# Mutating a minibinder against a putative lumazine-binding protein

Target, a putative lumazine-binding protein from Pseudomonadota: MNEIQTIATAINGYFDLMYEADDSRFPDVFHEASLIHGLREGKLTAWSASEFRDVMRNRPSPASLKSPRDQEILSIEHTLPDLASAKVRVRIGQIGFLDHLTYHRVDGKWLVTSKAFHVAQIFPTGS

Starting minibinder: MNVVFENAEKIKIGEFTAQILTLEQKSEVNFVATYRVERNGKVVEIPVRIGLEKRLAKDVTQEQLEALAEHFLPFEIFEYKKEQ

A model of the two together, with the target as the first chain:
Amino acid sequence: MNEIQTIATAINGYFDLMYEADDSRFPDVFHEASLIHGLREGKLTAWSASEFRDVMRNRPSPASLKSPRDQEILSIEHTLPDLASAKVRVRIGQIGFLDHLTYHRVDGKWLVTSKAFHVAQIFPTGS
Amino acid sequence: MNVVFENAEKIKIGEFTAQILTLEQKSEVNFVATYRVERNGKVVEIPVRIGLEKRLAKDVTQEQLEALAEHFLPFEIFEYKKEQ
Repeated sequence: MNEIQTIATAINGYFDLMYEADDSRFPDVFHEASLIHGLREGKLTAWSASEFRDVMRNRPSPASLKSPRDQEILSIEHTLPDLASAKVRVRIGQIGFLDHLTYHRVDGKWLVTSKAFHVAQIFPTGS
Repeated sequence: MNVVFENAEKIKIGEFTAQILTLEQKSEVNFVATYRVERNGKVVEIPVRIGLEKRLAKDVTQEQLEALAEHFLPFEIFEYKKEQ
């Protein structure tokens, strides 16, 4: 499997985690040192991997709510042997997010080391 | 938009219970949902601030704003928890 295919597989694992919120899979997707950033009302907030994991543990997953699943890889850039980035969109309930993901290959495994997200779309009720 | 909720459903977020109290529009693009949040008998009001791009804000519904607020509420609760 070439490196772009391997990174795409890691991104599909990210999509599965966002949809299923299976806590046991969190370390397969995010490095423990990763940071998550988002803007809300112009304020930049930063969450550690453990904080983001705690949020996921404490709310119903999109899968449990039978939410529509809608996701797409917009781009993958493999820039150095152990460094890559991806732009993706992912639906969580009625919210469409645009994510910028930084990946590092750590011990042979492509893990998210940075996530920056923004609300990009709001889906109609019942769609 | 300015909404006051009388009998909103309580939701569980870890050890906390939350119930939306109000949803207020602060500007063309900025909204605040205020929640009553309770843990072990201690009660606090936590604002969830929502800023949307103009193209999204002009057509957003109350139901969609509630969904956005509920999505971000756990992050605001965990920020509050860190300050304790």

Every structure and binding outcome here comes from computation, and none has been measured.

## Step 1: Glu63Thr + Phe72Val

Problem: In the binder's second helix, Glu63 hydrogen-bonds to target Thr125, and Phe72 lies against target Arg40, Phe97, Phe117 and Val119. How would Glu63Thr + Phe72Val change the predicted interaction?

Solution: It would weaken it greatly, and the starting design remains the parent. No reliable binding arrangement emerges. Valine may be too small for this largely hydrophobic patch, though the pair does not isolate it.

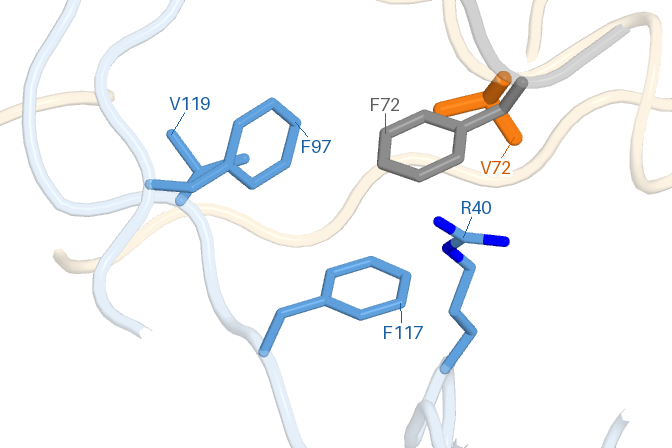
Binder Phe72Val beside target Arg40, Phe97, Phe117 and Val119, with the old side chain gray, the new one orange and target residues blue. Only one of the repeated predictions is pictured each time, with dashes for its possible hydrogen bonds; the description keeps to bonds found in a majority of the models.

## Step 2: Glu63Leu + Phe75Asn

Problem: Binder Glu63 bonds to target Thr125, while Phe75, in the same helix, covers target Trp47, Phe52 and Val55. Is the Glu63Leu + Phe75Asn variant predicted to hold on more tightly?

Solution: Seemingly not; its grip loosens, and the parent stays. Leu63 touches Thr125 without a hydrogen bond, and Asn75 reaches only Trp47. A small polar group probably suits this greasy surface poorly, but either mutation could contribute.

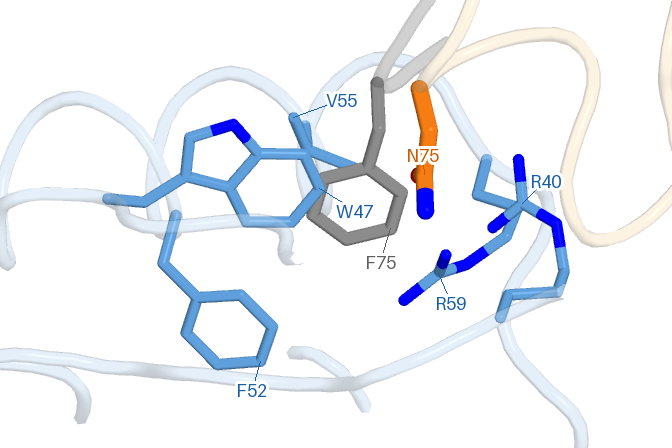
Binder Phe75Asn with target Arg40, Trp47, Phe52, Val55 and Arg59.

## Step 3: Phe78Val

Problem: Phe78, in the binder's second helix, rests on target Asp54, Val55 and Asn58. Can you tell how predicted binding shifts, if at all, with Phe78Val?

Solution: It shifts sharply upward, and this variant becomes the parent. Val78 meets target Glu51 instead. Binder Phe75 gains contact with target Phe117, while binder Phe72 leaves target Arg40. Removing a bulky ring from a mostly polar surface may let the helix settle better.

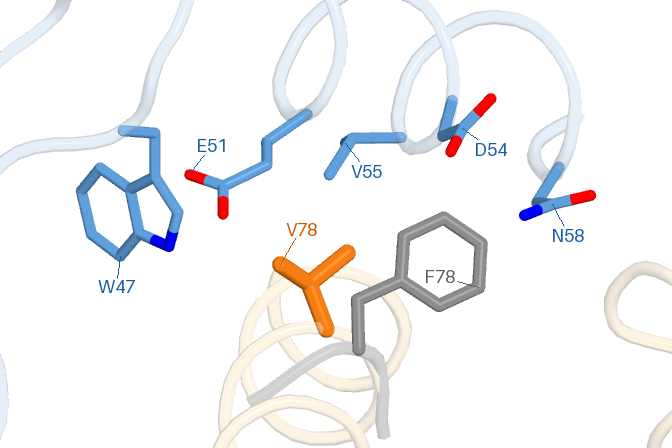
Binder Phe78Val with target Trp47, Glu51, Asp54, Val55 and Asn58.

## Step 4: Gln64Ala

Problem: Gln64, in the binder's second helix, leans on target Ile122 and hydrogen-bonds to the backbone of target Phe123. Which direction does computed binding move with Gln64Ala?

Solution: Steeply downward, so the parent is kept. Ala64 only grazes Ile122, and the binder shifts position. Glutamine's amide probably fixes this end of the helix, which a methyl group cannot do.

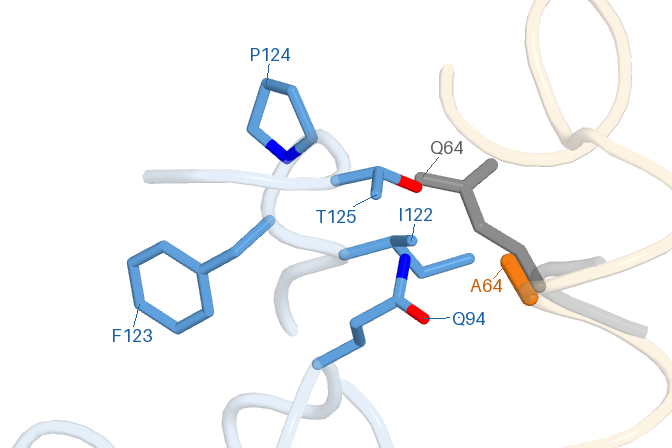
Binder Gln64Ala with target Gln94, Ile122, Phe123, Pro124 and Thr125.

## Step 5: Leu52Ile + Leu56Asn

Problem: Binder Leu52, in a loop, contacts target Ile122. Leu56, in the first helix, brushes the target strand from Val119 to Ile122. Should Leu52Ile + Leu56Asn be considered a predicted gain-of-binding variant?

Solution: No, it is expected to lose much of its binding, and the parent stands. The complex cannot be modelled with confidence. Altered branching at 52, added polarity at 56, or both may disturb the fit against this strand.

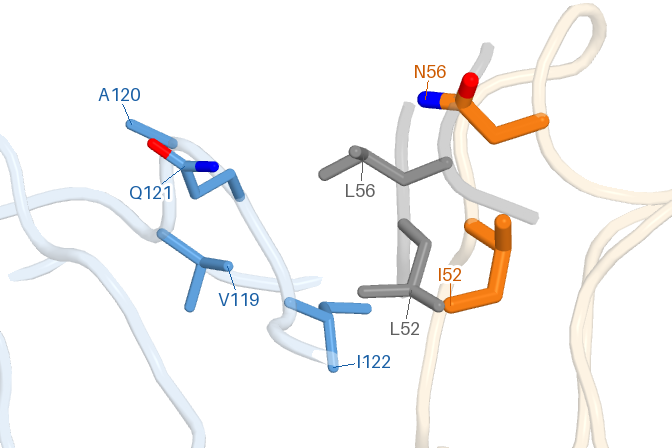
Binder Leu52Ile and Leu56Asn with target Val119, Ala120, Gln121 and Ile122.

## Step 6: Glu63Gly + Glu79Phe

Problem: From the binder's second helix, Glu63 hydrogen-bonds to target Thr125 and Glu79 to target Trp47. How would Glu63Gly + Glu79Phe change the modelled interaction?

Solution: It likely wouldn't change it, and neither mutation is adopted. Gly63 has no lasting target contact, while Phe79 lies against target Arg40, Thr45 and Trp47. Binder Gly14 also loses its backbone bond to target Asn58. The original bonds may be dispensable, or the new ring may offset the losses.

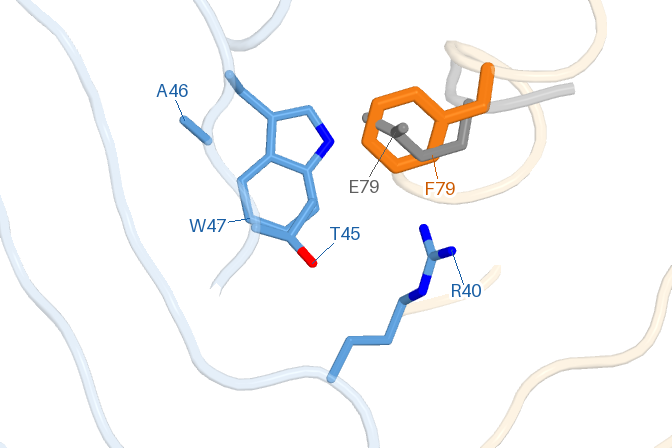
Binder Glu79Phe with target Arg40, Thr45, Ala46 and Trp47.

## Step 7: Gln64Pro + Phe75Ala

Problem: In the binder's second helix, Gln64 engages target Ile122 and the Phe123 backbone, and Phe75 sits among target Trp47, Phe52, Val55 and Phe117. Does the Gln64Pro + Phe75Ala variant hold on more tightly in the prediction?

Solution: Seemingly not; its grip loosens drastically, and the parent stays. No dependable placement is found. Proline removes the amide and can distort a helix, while alanine would leave the aromatic pocket unfilled. Either might be enough.

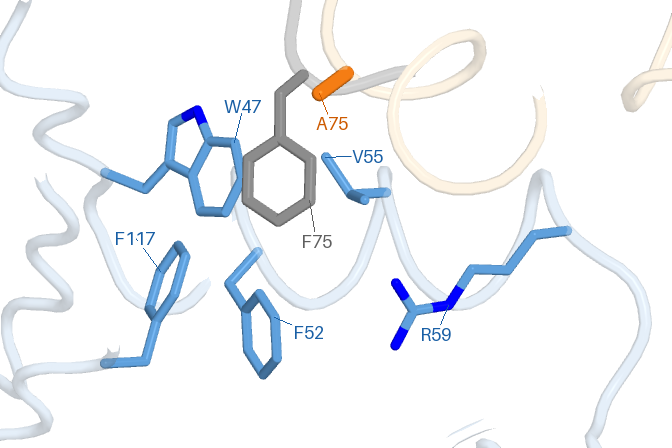
Binder Phe75Ala with target Trp47, Phe52, Val55, Arg59 and Phe117.

## Step 8: Leu56Tyr

Problem: Leu56, in the binder's first helix, lightly touches target Val119 through Ile122. How does predicted binding shift, if at all, with Leu56Tyr?

Solution: It shifts far downward, leaving the parent in place. Tyr56 presses against target Ala120, Gln121 and Ile122 and hydrogen-bonds to the Ala120 backbone, but binder Arg55 loses its own bond to that backbone. The ring may disturb its neighbor's placement, so added contact need not help.

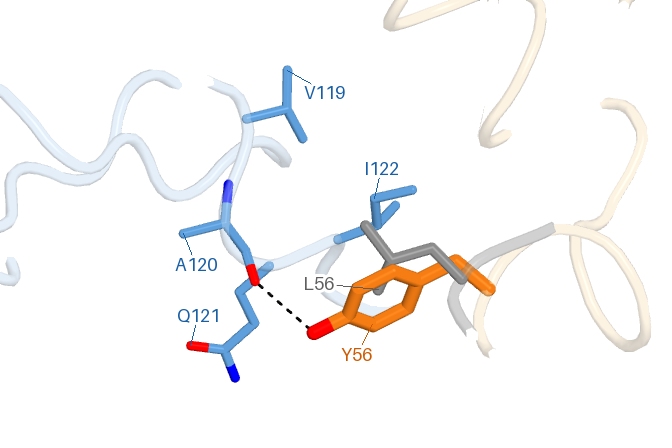
Binder Leu56Tyr with target Val119, Ala120, Gln121 and Ile122.

## Step 9: Glu79Gln

Problem: Glu79, late in the binder's second helix, hydrogen-bonds to target Trp47. Which direction does modelled binding move with Glu79Gln?

Solution: Nowhere; it stays about flat, and the parent is retained. Gln79 merely skims target Thr45, Ala46 and Trp47, and binder Phe75 loses contact with target Phe117. Neither the charge nor the hydrogen bond at 79 appears essential.

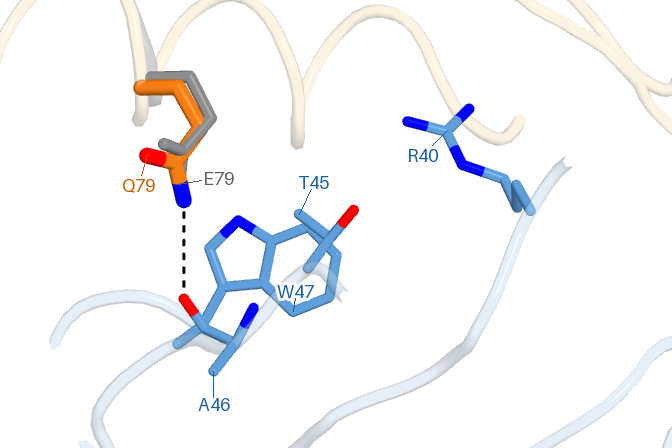
Binder Glu79Gln with target Arg40, Thr45, Ala46 and Trp47.

## Step 10: Val78Pro

Problem: Val78, in the binder's second helix, rests against target Glu51. Should Val78Pro be considered a gain-of-binding variant in the prediction?

Solution: No, it is predicted to lose binding heavily, so valine stays. The binder finds no trustworthy position. Proline is compact too, but it lacks a backbone NH and probably disrupts the helix that presents binder Phe72 and Phe75.

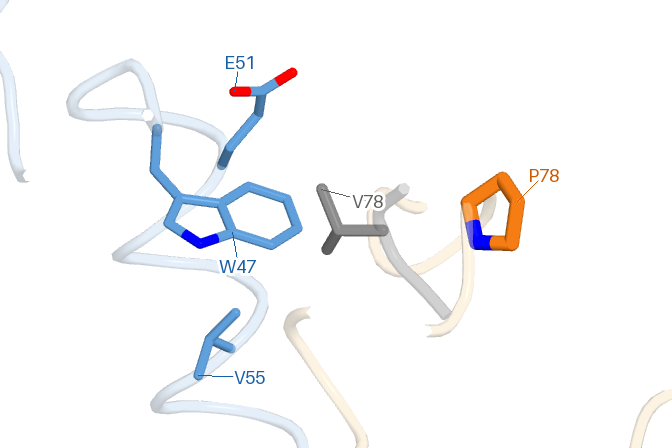
Binder Val78Pro with target Trp47, Glu51 and Val55.

## Step 11: Val37Ala + Glu83Lys

Problem: Val37 lies in the binder's fourth strand and Glu83 near the end of its second helix. Neither keeps steady contact with the target. How would Val37Ala + Glu83Lys change the computed interaction?

Solution: It would strengthen it, and both mutations pass into the new parent. Neither new residue touches the target consistently, so contacts do not explain the gain. A change in the binder's internal packing or overall charge is possible, but neither mutation can be credited alone.

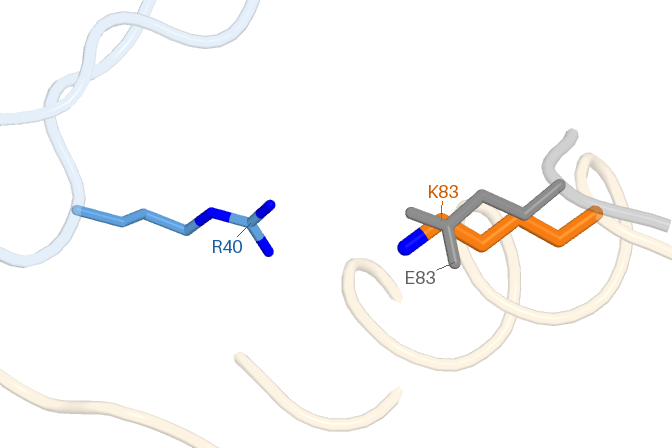
Binder Glu83Lys with target Arg40.

## Step 12: Glu63Thr

Problem: In this parent, Glu63 of the binder's second helix rests on target Thr125. Is the Glu63Thr variant expected to hold on more tightly?

Solution: Seemingly not; its grip stays similar, and the parent is unchanged. Thr63 keeps the Thr125 contact. This tolerance points to Phe72Val as the likelier cause of the loss in step 1, although the parent differed then.

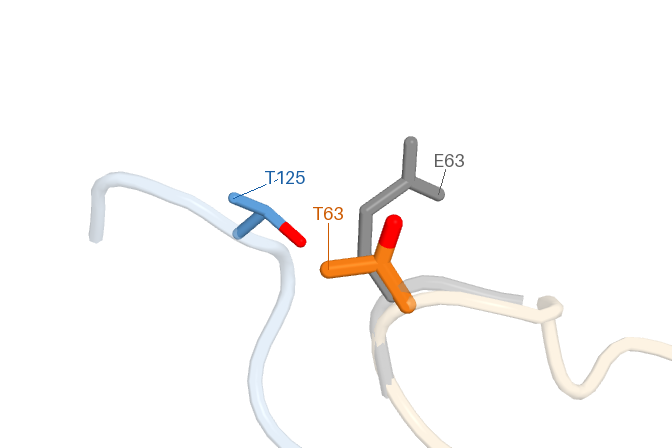
Binder Glu63Thr with target Thr125.

## Step 13: Phe31Met + Leu56Phe

Problem: Phe31, in the binder's fourth strand, grazes target Glu41, and Leu56, in its first helix, skims target Val119 through Ile122. Can you say how predicted binding shifts with Phe31Met + Leu56Phe?

Solution: It shifts strongly downward, and both mutations are dropped. Met31 has no steady target contact, while Phe56 lies on target Ala120, Gln121 and Ile122. Binder Leu52 leaves Ile122, and binder Arg55 loses its Ala120 bond. The resemblance to Leu56Tyr implicates the ring, though Phe31Met may contribute.

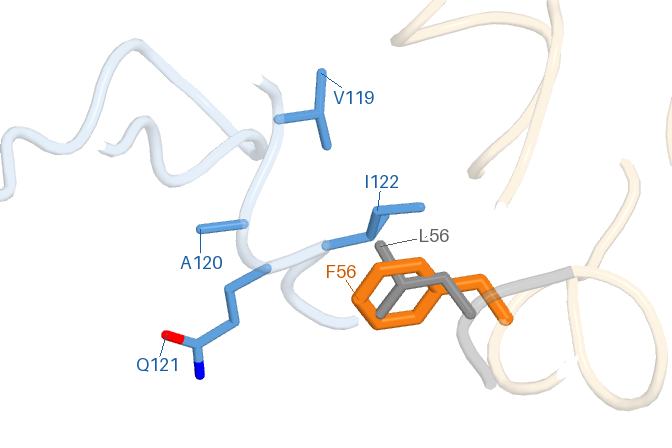
Binder Leu56Phe with target Val119, Ala120, Gln121 and Ile122.

## Step 14: Phe75Trp

Problem: Phe75, in the binder's second helix, nestles among target Trp47, Phe52, Val55 and Phe117. Which direction does computed binding move with Phe75Trp?

Solution: Downward, so the parent remains. Trp75 touches the same residues, and binder Arg49 even gains a salt bridge to target Glu41, so contacts do not account for the decline. Given the earlier losses involving asparagine and alanine, the pocket may be sized for phenylalanine.

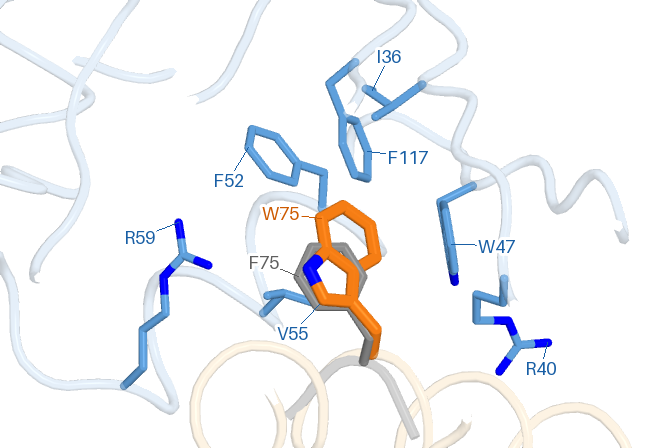
Binder Phe75Trp with target Ile36, Arg40, Trp47, Phe52, Val55, Arg59 and Phe117.

## Step 15: Leu56Val

Problem: Leu56, in the binder's first helix, makes glancing contact with target Val119 through Ile122. Should Leu56Val count as a predicted gain-of-binding variant?

Solution: No, it is predicted to lose binding, and leucine stays. Val56 settles on target Ile122, and binder Arg49 pairs with target Glu41, but the bond from binder Arg55 to target Ala120 disappears again. Since smaller and larger replacements both lose that bond, leucine's particular shape probably helps position Arg55.

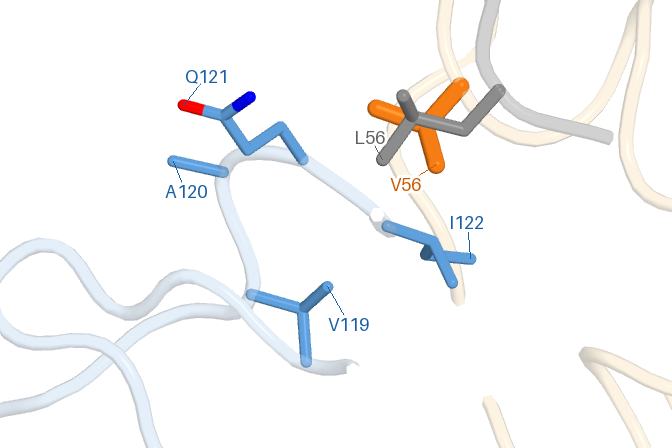
Binder Leu56Val with target Val119, Ala120, Gln121 and Ile122.

## Step 16: Val60Ile + Leu68Phe

Problem: Binder Val60, in a loop, brushes target Ile122. Leu68, in the second helix, fits against target Ile95, Val119 and Ile122. How would Val60Ile + Leu68Phe change the predicted interaction?

Solution: It would weaken it, and the parent is kept. Both new residues retain their partners, and binder Ile13 gains contact with target Asn58, so the contacts offer no clear explanation. A rigid ring may fit this aliphatic patch less well, but the mutations are not separated.

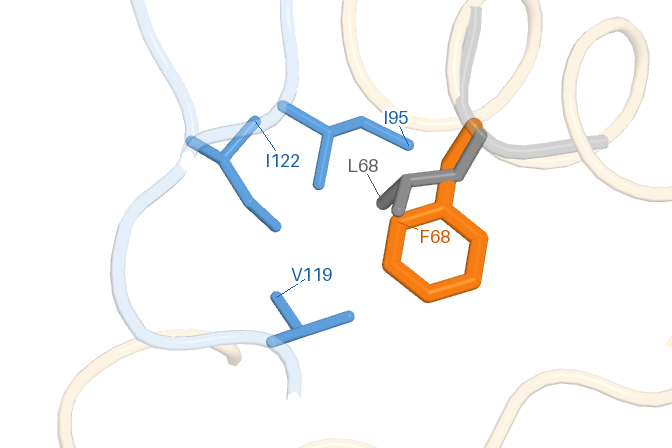
Binder Leu68Phe with target Ile95, Val119 and Ile122.

## Step 17: Gln64Arg

Problem: Gln64, in the binder's second helix, touches target Ile122 and bonds to the target's Phe123 backbone. Does the Gln64Arg variant hold on more tightly in the model?

Solution: Seemingly not; its grip loosens considerably, and the parent stays. Arg64 keeps the Ile122 contact but loses the backbone bond, as alanine did. Binder Arg49 also comes near the like-charged target Arg40. Glutamine's reach and amide geometry probably matter more than simply being long and polar.

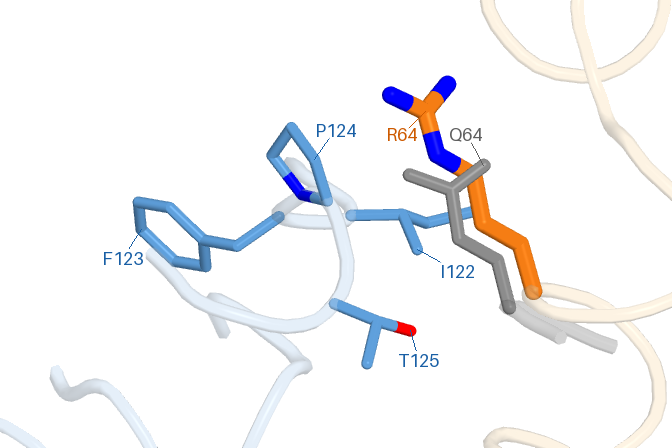
Binder Gln64Arg with target Ile122, Phe123, Pro124 and Thr125.

## The resulting design

The best design comes from step 11 and carries Val37Ala + Phe78Val + Glu83Lys. Its interface is modelled with confidence, and it is predicted to bind far better than the starting design.

Final sequence: MNVVFENAEKIKIGEFTAQILTLEQKSEVNFVATYRAERNGKVVEIPVRIGLEKRLAKDVTQEQLEALAEHFLPFEIVEYKKKQ

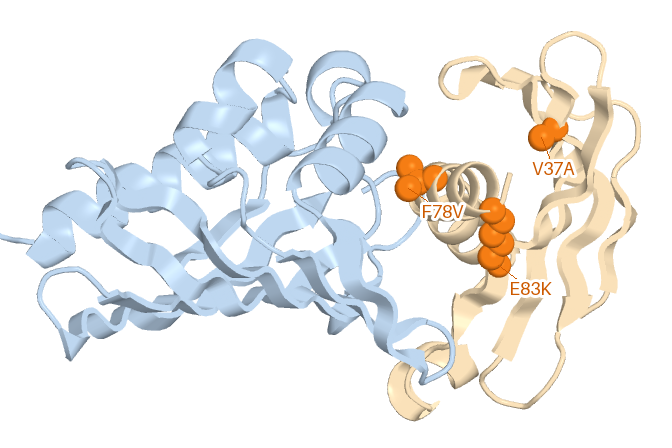
The whole final complex, with the target pale blue, the binder pale orange and side chains that differ from the start as orange spheres.

## What this target wants

The predictions favor an unbroken second helix with well-fitted hydrophobic side chains: binder Leu68 against target Ile95, Val119 and Ile122, Phe72 against target Phe97, Phe117 and Val119, and Phe75 among target Trp47, Phe52, Val55 and Phe117. The evidence for 68 and 72 comes only from paired mutations. Beside target Glu51, binder position 78 does better with compact valine than with phenylalanine.

They also favor hydrogen bonds to the target's backbone, from binder Gln64 to Phe123 and from binder Arg55 to Ala120, the latter apparently supported by Leu56. Binder His71 contacts target Arg59, Ile92, Ile95 and Phe97, and binder Glu76, Lys81 and Lys82 form salt bridges with target Arg40, Asp54 and Glu51, respectively, though none of these is mutated here.

Binder positions 63 and 79 appear tolerant. The predictions argue against proline at 78, replacing Gln64 or Leu56, and enlarging or shrinking Phe75.